Client: An exposed tryptophan sits on the helical face of my target, a HEAT repeat protein from Actinomycetes, and I have a nanobody design aimed at it.

The target: MTMPKQDLDTIRAFQGLEDGRSPVRLQAALAVGTTPDPRFIDKLIERCAVEPDFYVRDMLTWALTRHSASMTVPKLIDELRSARVQARSQALHTLVQDRRPASMAGDHAGASDRRRRRGGAERLASSGHTCARR

The starting nanobody: DVQLVESGGGLVQPGGSLRLSCAASESIRNFSLLAWYRQGPGEQRELVAVIHKLGITQYADSVKGRFTISRDNAKNMVYLLMSNLRPEDTAVYYCNRQDLEPWGQGTQVTVSS

Computed backbone of the complex, before any changes:
């Protein structure tokens, strides 16, 4: 064995996310979101910044929300300071969609759930801000 | 709210096959992602398979090569064809769009001799 299986799967996912053809990138985004791994988070954020295809960007955002908010939210907040316009807009969009507070990922008590609070793109403009964590 | 109703579960021997169905109360044509999840006793619900509206699919590693997800927009149906079933596939199976409430009742799949 030259490499552990996890390292090979990570390399294959990174290669797919950067493929020149959008259907291949879409498949990779679906794969990463289906089987989350914290090692994908930085790559997903980077791909959000540069991805030209709307369907692939949509699935990159979904894939990020499939990962623990305690690990993604701090990095997405940092991304809001990026020099790249698309990086900032995609980070904001993902943060609005990812309504799970960081405490839900670990030991949050009570009836909290992991479902999206609202759906759709038009919800982006108001739901995240109007939600106010009630 | 869209209602998604699962059916087709049952008792099957190891190595057997089942086809699960998911009937939607509204058109699924514009749903970007439809998915099957499963939850075993005392376990968290896990994503099993997804299908994008452009037809591209993805599977959890544990079922890849054995399960096939499909969607029929004309019939408002999502299917999960399960082949070469194993005892560890025993769970309640749920159909959903992007992990949204409400969840259906699910359909029980039991793989046992």
């Amino acid at each position: 064995m030259t490499m552990p299986k996890q390292d090979l799967d990570t390399i294959r996912a990174f290669q797919g996310l950067e493929d020149g053809r959008s259907p291949v990138r879409l498949q990779a985004a679906l794969a990463v979101g289906t089987t989350p791994d914290p090692r994908f988070i930085d790559k997903l954020i980077e791909r959000c910044a540069v991805e030209p295809d709307f369907y692939v960007r949509d699935m990159l955002t979904w894939a990020l929300t499939r990962h623990s908010a305690s690990m993604t939210v701090p990095k997405l907040i940092d991304e809001l300071r990026s020099a790249r316009v698309q990086a900032r807009s995609q980070a904001l969009h993902t943060l609005v969609q990812d309504r799970r507070p960081a405490s839900m990922a670990g030991d949050h008590a009570g009836a909290s759930d992991r479902r999206r609070r609202r759906g759709g793109a038009e919800r982006l403009a108001s739901s995240g801000h109007t939600c106010a964590r009630r | 709210d869209v209602q998604l109703v699962e059916s087709g579960g049952g008792l099957v021997q190891p190595g057997g096959s089942l086809r699960l169905s998911c009937a939607a109360s509204e058109s699924i044509r514009n749903f970007s992602l439809l998915a099957w999840y499963r939850q075993g006793p005392g376990e968290q619900r896990e994503l099993v398979a997804v299908i994008h509206k452009l037809g591209i699919t993805q599977y959890a590693d544990s079922v890849k090569g054995r399960f096939t997800i499909s969607r029929d927009n004309a019939k408002n149906m999502v299917y999960l064809l399960m082949s070469n079933l194993r005892p560890e596939d025993t769970a309640v199976y749920y159909c959903n769009r992007q992990d949204l409430e409400p969840w259906g009742q699910g359909t029980q799949v039991t793989v046992s001799s």

Consultant: Every structure and binding outcome here is computed, not measured. That tryptophan, target Trp62, meets binder Leu33, Leu47, Val50 and Gln98. The binder's CDR2 loop also covers target Tyr55, Met59 and the helix from Leu26 to Thr34. We compare each candidate with the best design so far, the reference.

Client: Does Q58A improve, impair or maintain binding?

Consultant: It likely impairs it greatly. Binder Gln58, in CDR2, lies against target Leu30, Ala31 and Thr34. With alanine, no reliable binding mode emerges, perhaps because the starting interface cannot spare that packing.

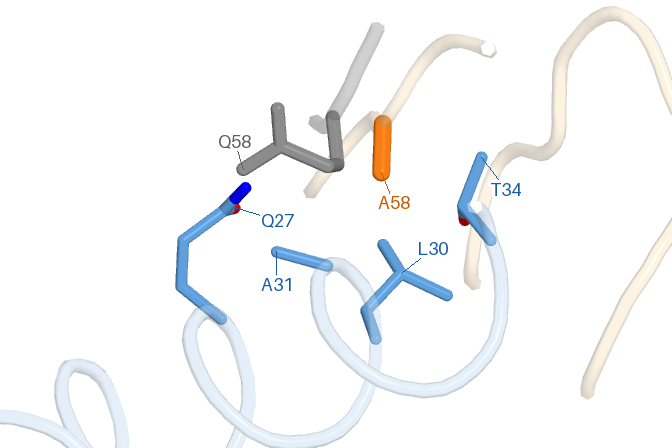
Q58A, with the old side chain gray, the new one orange, and target Gln27, Leu30, Ala31 and Thr34 blue. Each close-up shows one of several predicted models, with close polar atoms joined by dashes; some don't hold up in repeat predictions, and the text doesn't count them.

Client: Your verdict on Q58A+Q98R+L100R: tighter, looser or the same?

Consultant: Tighter, by prediction, and it becomes the reference. In CDR3, Arg98 keeps glutamine's contact with target Trp62 and adds a salt bridge to target Asp58. Binder Ala58 still reaches target Leu30 and Thr34. Binder position 100, previously marginal, now puts a like charge near the target's own Arg100. The salt bridge plausibly explains the gain, but Q98R is not tested alone.

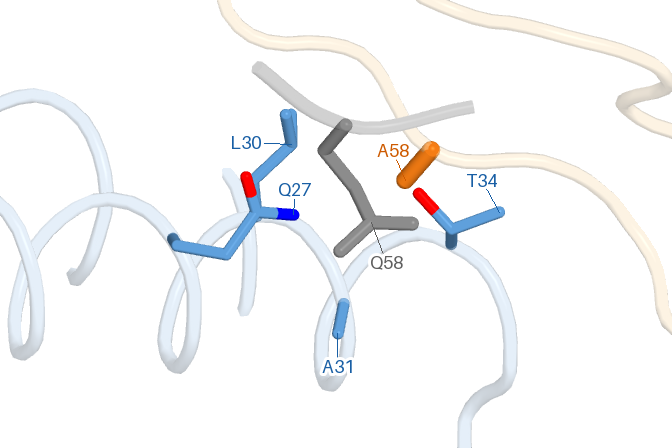
Q58A beside target Gln27, Leu30, Ala31 and Thr34.

Client: Is H52M predicted to retain less affinity than the reference?

Consultant: Yes, far less. CDR2's His52 rests on target Tyr55 and Met59, and with methionine the binder has no convincing placement. A flexible chain may be a poor substitute for that compact, polar ring.

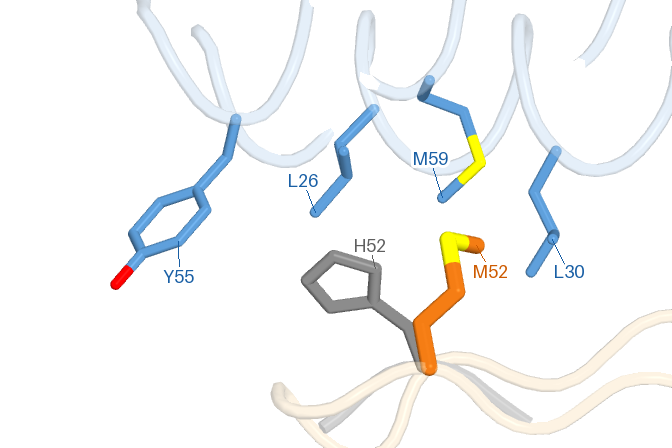
H52M laid onto the earlier pose, near target Leu26, Tyr55 and Met59.

Client: Estimate the effect of S32E+I56Y+R98K.

Consultant: It likely maintains binding, so the reference stays. In CDR1, Ser32 only grazes target Asp58, whereas Glu32 presses a like charge against it and touches target Met59. Binder Lys98 keeps target Trp62 but loses the salt bridge. In CDR2, Tyr56 trades target Gln27 and Leu30 for Pro23. Gains and losses may cancel.

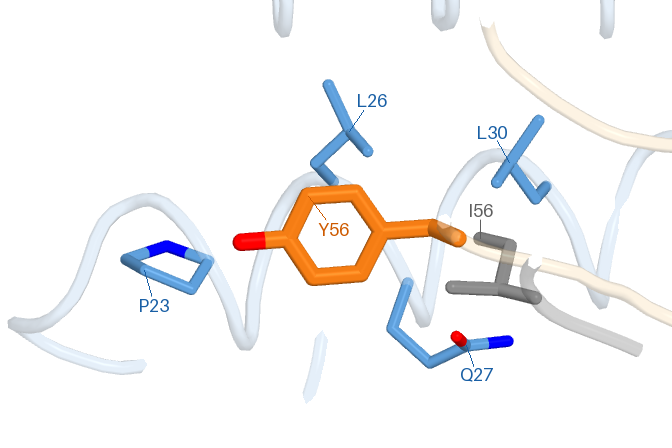
I56Y among target Pro23, Leu26, Gln27 and Leu30.

Client: L33Y+H52W+A58F: tighter, looser or the same?

Consultant: Much looser in the prediction, with no dependable pose. Binder Leu33, in CDR1, normally sits on target Met59 and Trp62, His52 on target Tyr55 and Met59, and Ala58 on target Leu30 and Thr34. Larger aromatics may overcrowd this surface, though no single change can be blamed.

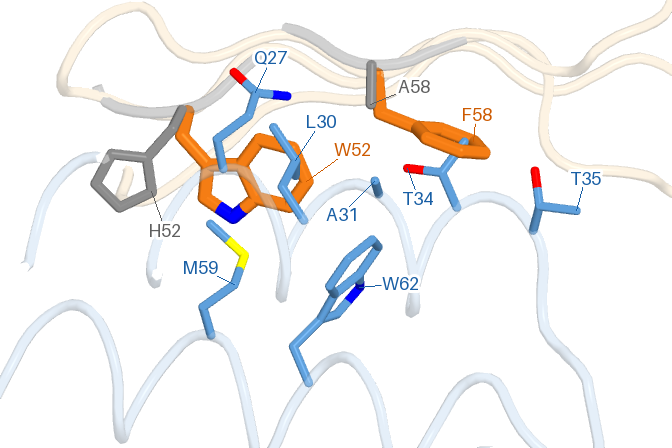
H52W+A58F laid onto the earlier pose, near target Leu30, Thr34, Met59 and Trp62.

Client: Is I56Y alone expected to retain less affinity?

Consultant: No, it is predicted to hold more, and it joins the reference. Binder Ile56 touches target Leu26, Gln27 and Leu30; tyrosine keeps Leu26 and reaches Pro23, a good partner for an aromatic ring. The pose shifts, bringing binder Val50 back onto target Trp62 and His52 onto target Leu26. This suggests that S32E+R98K offsets tyrosine's benefit in the earlier candidate.

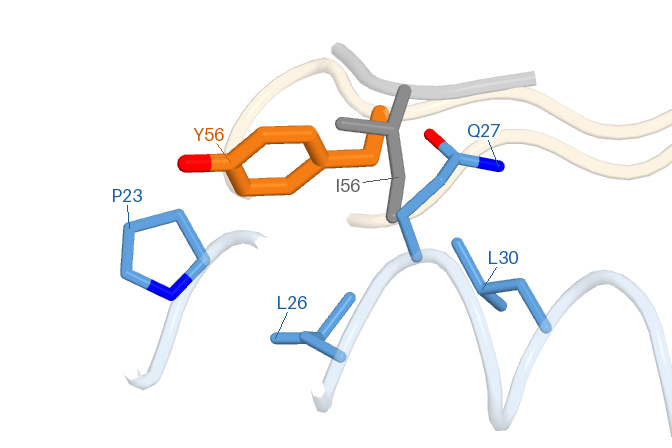
I56Y beside target Pro23, Leu26, Gln27 and Leu30.

Client: Would L33A+Y56H+A58P improve, impair or maintain binding?

Consultant: It likely impairs it severely, leaving no trustworthy complex. Alanine probably strips packing from target Met59 and Trp62, histidine offers target Pro23 and Leu26 a smaller ring, and proline may distort the binder's backbone beside target Leu30. Their effects cannot be separated.

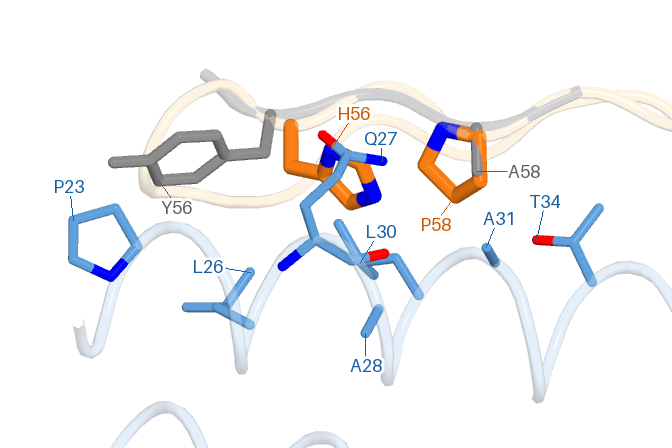
Y56H+A58P laid onto the earlier pose, near target Pro23, Leu26, Leu30 and Thr34.

Client: What is the verdict on K53I?

Consultant: About the same predicted binding, so it is not kept. Lysine and isoleucine at this CDR2 position both lean on target Tyr55, which suggests that the contact needs hydrocarbon and not charge.

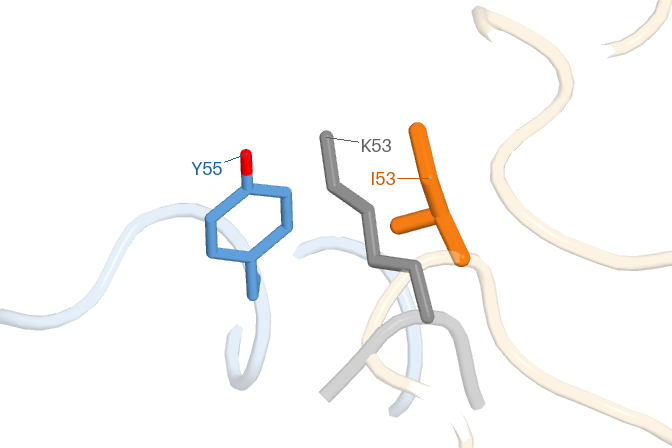
K53I next to target Tyr55.

Client: Does Y56L+A58Q+R98E retain less modelled affinity?

Consultant: Yes, much less. Binder Glu98 gives up the salt bridge to target Asp58 and the contact with Trp62, making a backbone hydrogen bond to target Arg99 instead. Binder Leu47 and Val50 also leave the tryptophan. Leu56 loses target Pro23, while Gln58 regains target Ala31. I suspect repulsion from target Asp58, but that is an inference.

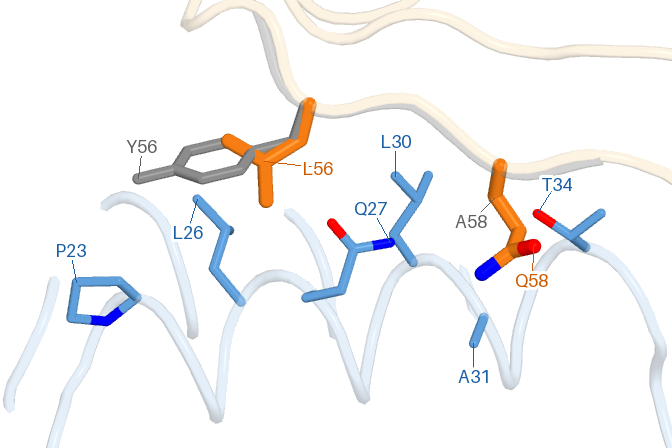
Y56L+A58Q with the old binder laid onto the new pose, near target Pro23, Leu26, Leu30 and Ala31.

Client: Your estimate for S32Y+K53Y+R98N?

Consultant: It likely impairs binding sharply, and the binder finds no clear position. In the reference, binder Ser32 hydrogen-bonds to target Asp58 while Arg98 pairs with its charge. Replacing both may leave that acid without partners, and Tyr53 adds bulk beside target Tyr55.

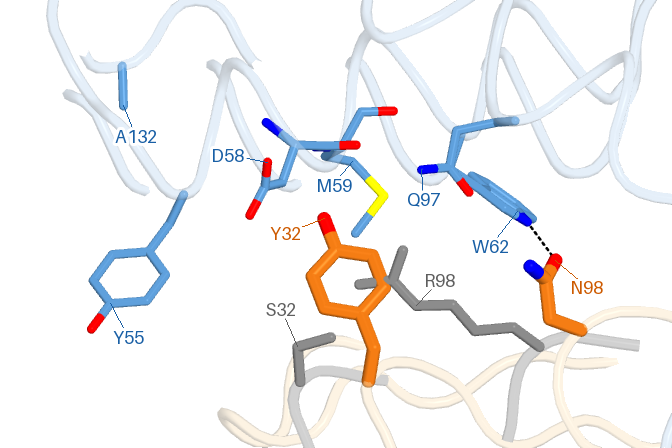
S32Y+R98N near target Tyr55, Asp58, Met59 and Trp62.

Client: Tighter, looser or the same with S32Y+L33Y+Y56Q?

Consultant: Far looser, as computed, without a credible pose. The CDR1 tyrosines may be too large where serine meets target Asp58 and leucine meets target Met59 and Trp62. Glutamine also removes the ring that lies against target Pro23 and Leu26.

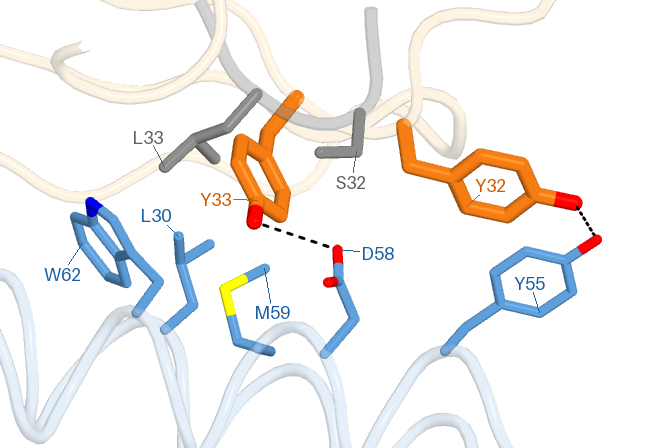
S32Y+L33Y near target Tyr55, Asp58, Met59 and Trp62.

Client: Is H52R+K53Q+R97E predicted to hold less affinity?

Consultant: Yes, far less, and no reliable arrangement appears. Binder Arg97, in CDR3, has no lasting target contact, and position 53, on target Tyr55, already tolerates losing its charge. My main suspect is therefore the long, charged arginine replacing His52 among target Leu26, Tyr55 and Met59.

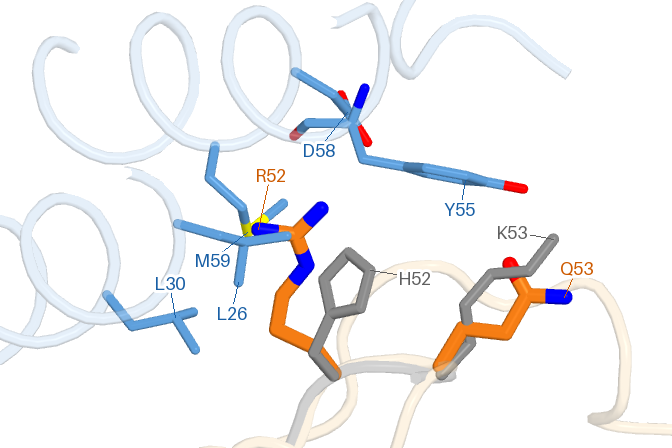
H52R+K53Q laid onto the earlier pose, near target Leu26, Tyr55 and Met59.

Client: Does L54I+Y56N+R97F improve, impair or maintain binding?

Consultant: It likely maintains it, and the reference stands. In CDR2, Ile54 keeps leucine's contact with target Tyr55 and adds Leu26. Binder Asn56 exchanges packing on target Pro23 and Leu26 for a hydrogen bond to Gln27, possibly an even trade. Binder position 97 still has no consistent partner.

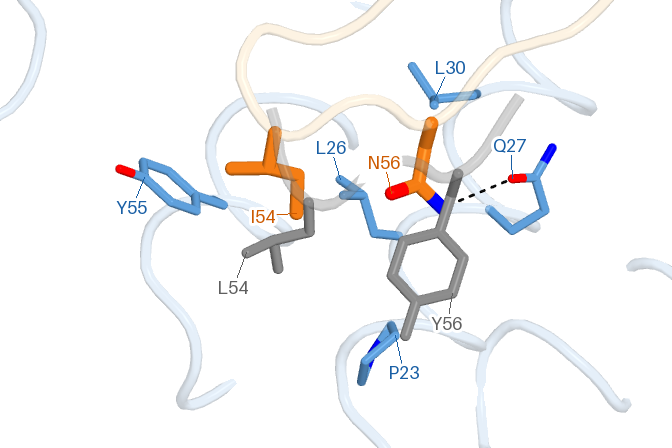
L54I+Y56N beside target Pro23, Leu26, Gln27 and Tyr55.

Client: And your verdict on K53I+Y56V+R100E?

Consultant: Tighter, by prediction, and all three changes enter the reference. Binder Ile53 stays on target Tyr55, Val56 leaves target Pro23 to cover Leu26, Gln27 and Leu30, and binder Leu54 gains target Leu26. Binder Arg100 only brushes target Asp98, and Glu100 has no stable contact. Since K53I alone is neutral, valine's fit or removing a positive charge near target Arg100 may help, but neither is isolated.

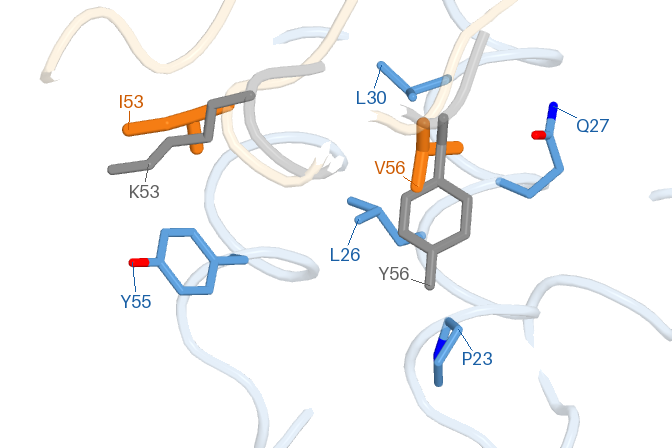
K53I+Y56V beside target Leu26, Gln27, Leu30 and Tyr55.

Client: Does L33E retain less predicted affinity?

Consultant: Yes, far less, with no convincing binding mode. Binder Leu33 lies against target Met59 and Trp62, and burying a carboxylate on those nonpolar side chains is probably costly.

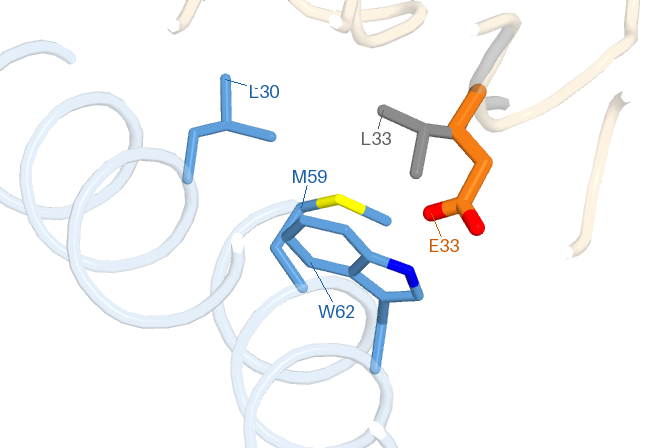
L33E laid onto the earlier pose, near target Leu30, Met59 and Trp62.

Client: Estimate what S32N+L54R+D99W does.

Consultant: It likely impairs binding greatly, though the contacts do not explain why. Binder Asn32 keeps the hydrogen bond to target Asp58 and adds Tyr55, while Arg54 keeps target Leu26 and Tyr55. In CDR3, Asp99 scarcely reaches target Arg100, whereas Trp99 rests on target His129.

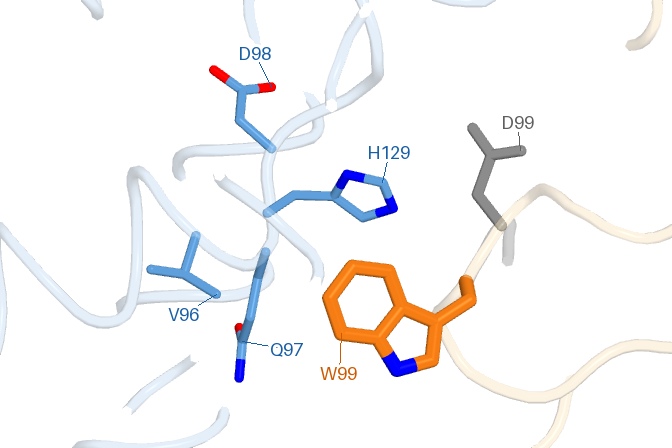
D99W with the old binder laid onto the new pose, near target Val96, Gln97, Asp98 and His129.

Client: Which design is best overall?

Consultant: The one carrying K53I+I56V+Q58A+Q98R+L100E relative to the start. It is predicted to bind far better, with a confidently modelled interface.

Its sequence: DVQLVESGGGLVQPGGSLRLSCAASESIRNFSLLAWYRQGPGEQRELVAVIHILGVTAYADSVKGRFTISRDNAKNMVYLLMSNLRPEDTAVYYCNRRDEEPWGQGTQVTVSS

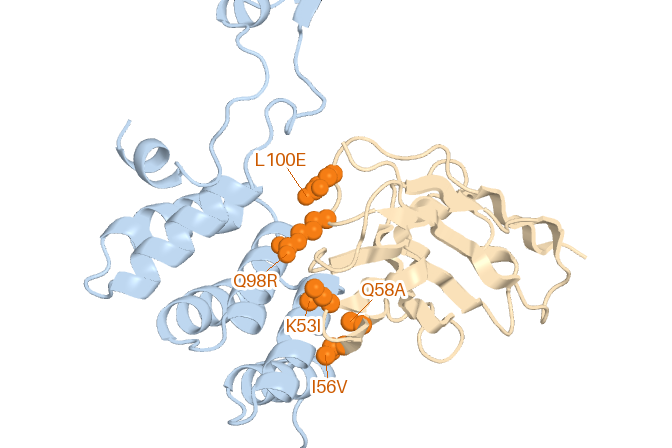
The final complex, with the target pale blue, the binder pale orange and side chains that differ from the start as orange spheres.

Client: What does this target want from a binder?

Consultant: The predictions favor nonpolar cover for target Trp62, from binder Leu33, Val50 and framework Leu47, with His52 against target Leu26, Tyr55 and Met59. They also favor partners for target Asp58: a small hydrogen-bonding residue at binder position 32 and arginine at 98.

Elsewhere in CDR2 there is more freedom. Lysine or isoleucine at 53 accompanies Leu54 on target Tyr55, and tyrosine or valine at 56 serves near target Leu26, beside the backbone hydrogen bond from binder Thr57 to target Gln27. Alanine at binder 58 fares well only in designs that also change CDR3.

The predictions argue against an acid at binder 33 and against replacing His52. Less certainly, because those changes come in groups, they disfavor an acid at binder 98 and large aromatics at 32, 33 or 58.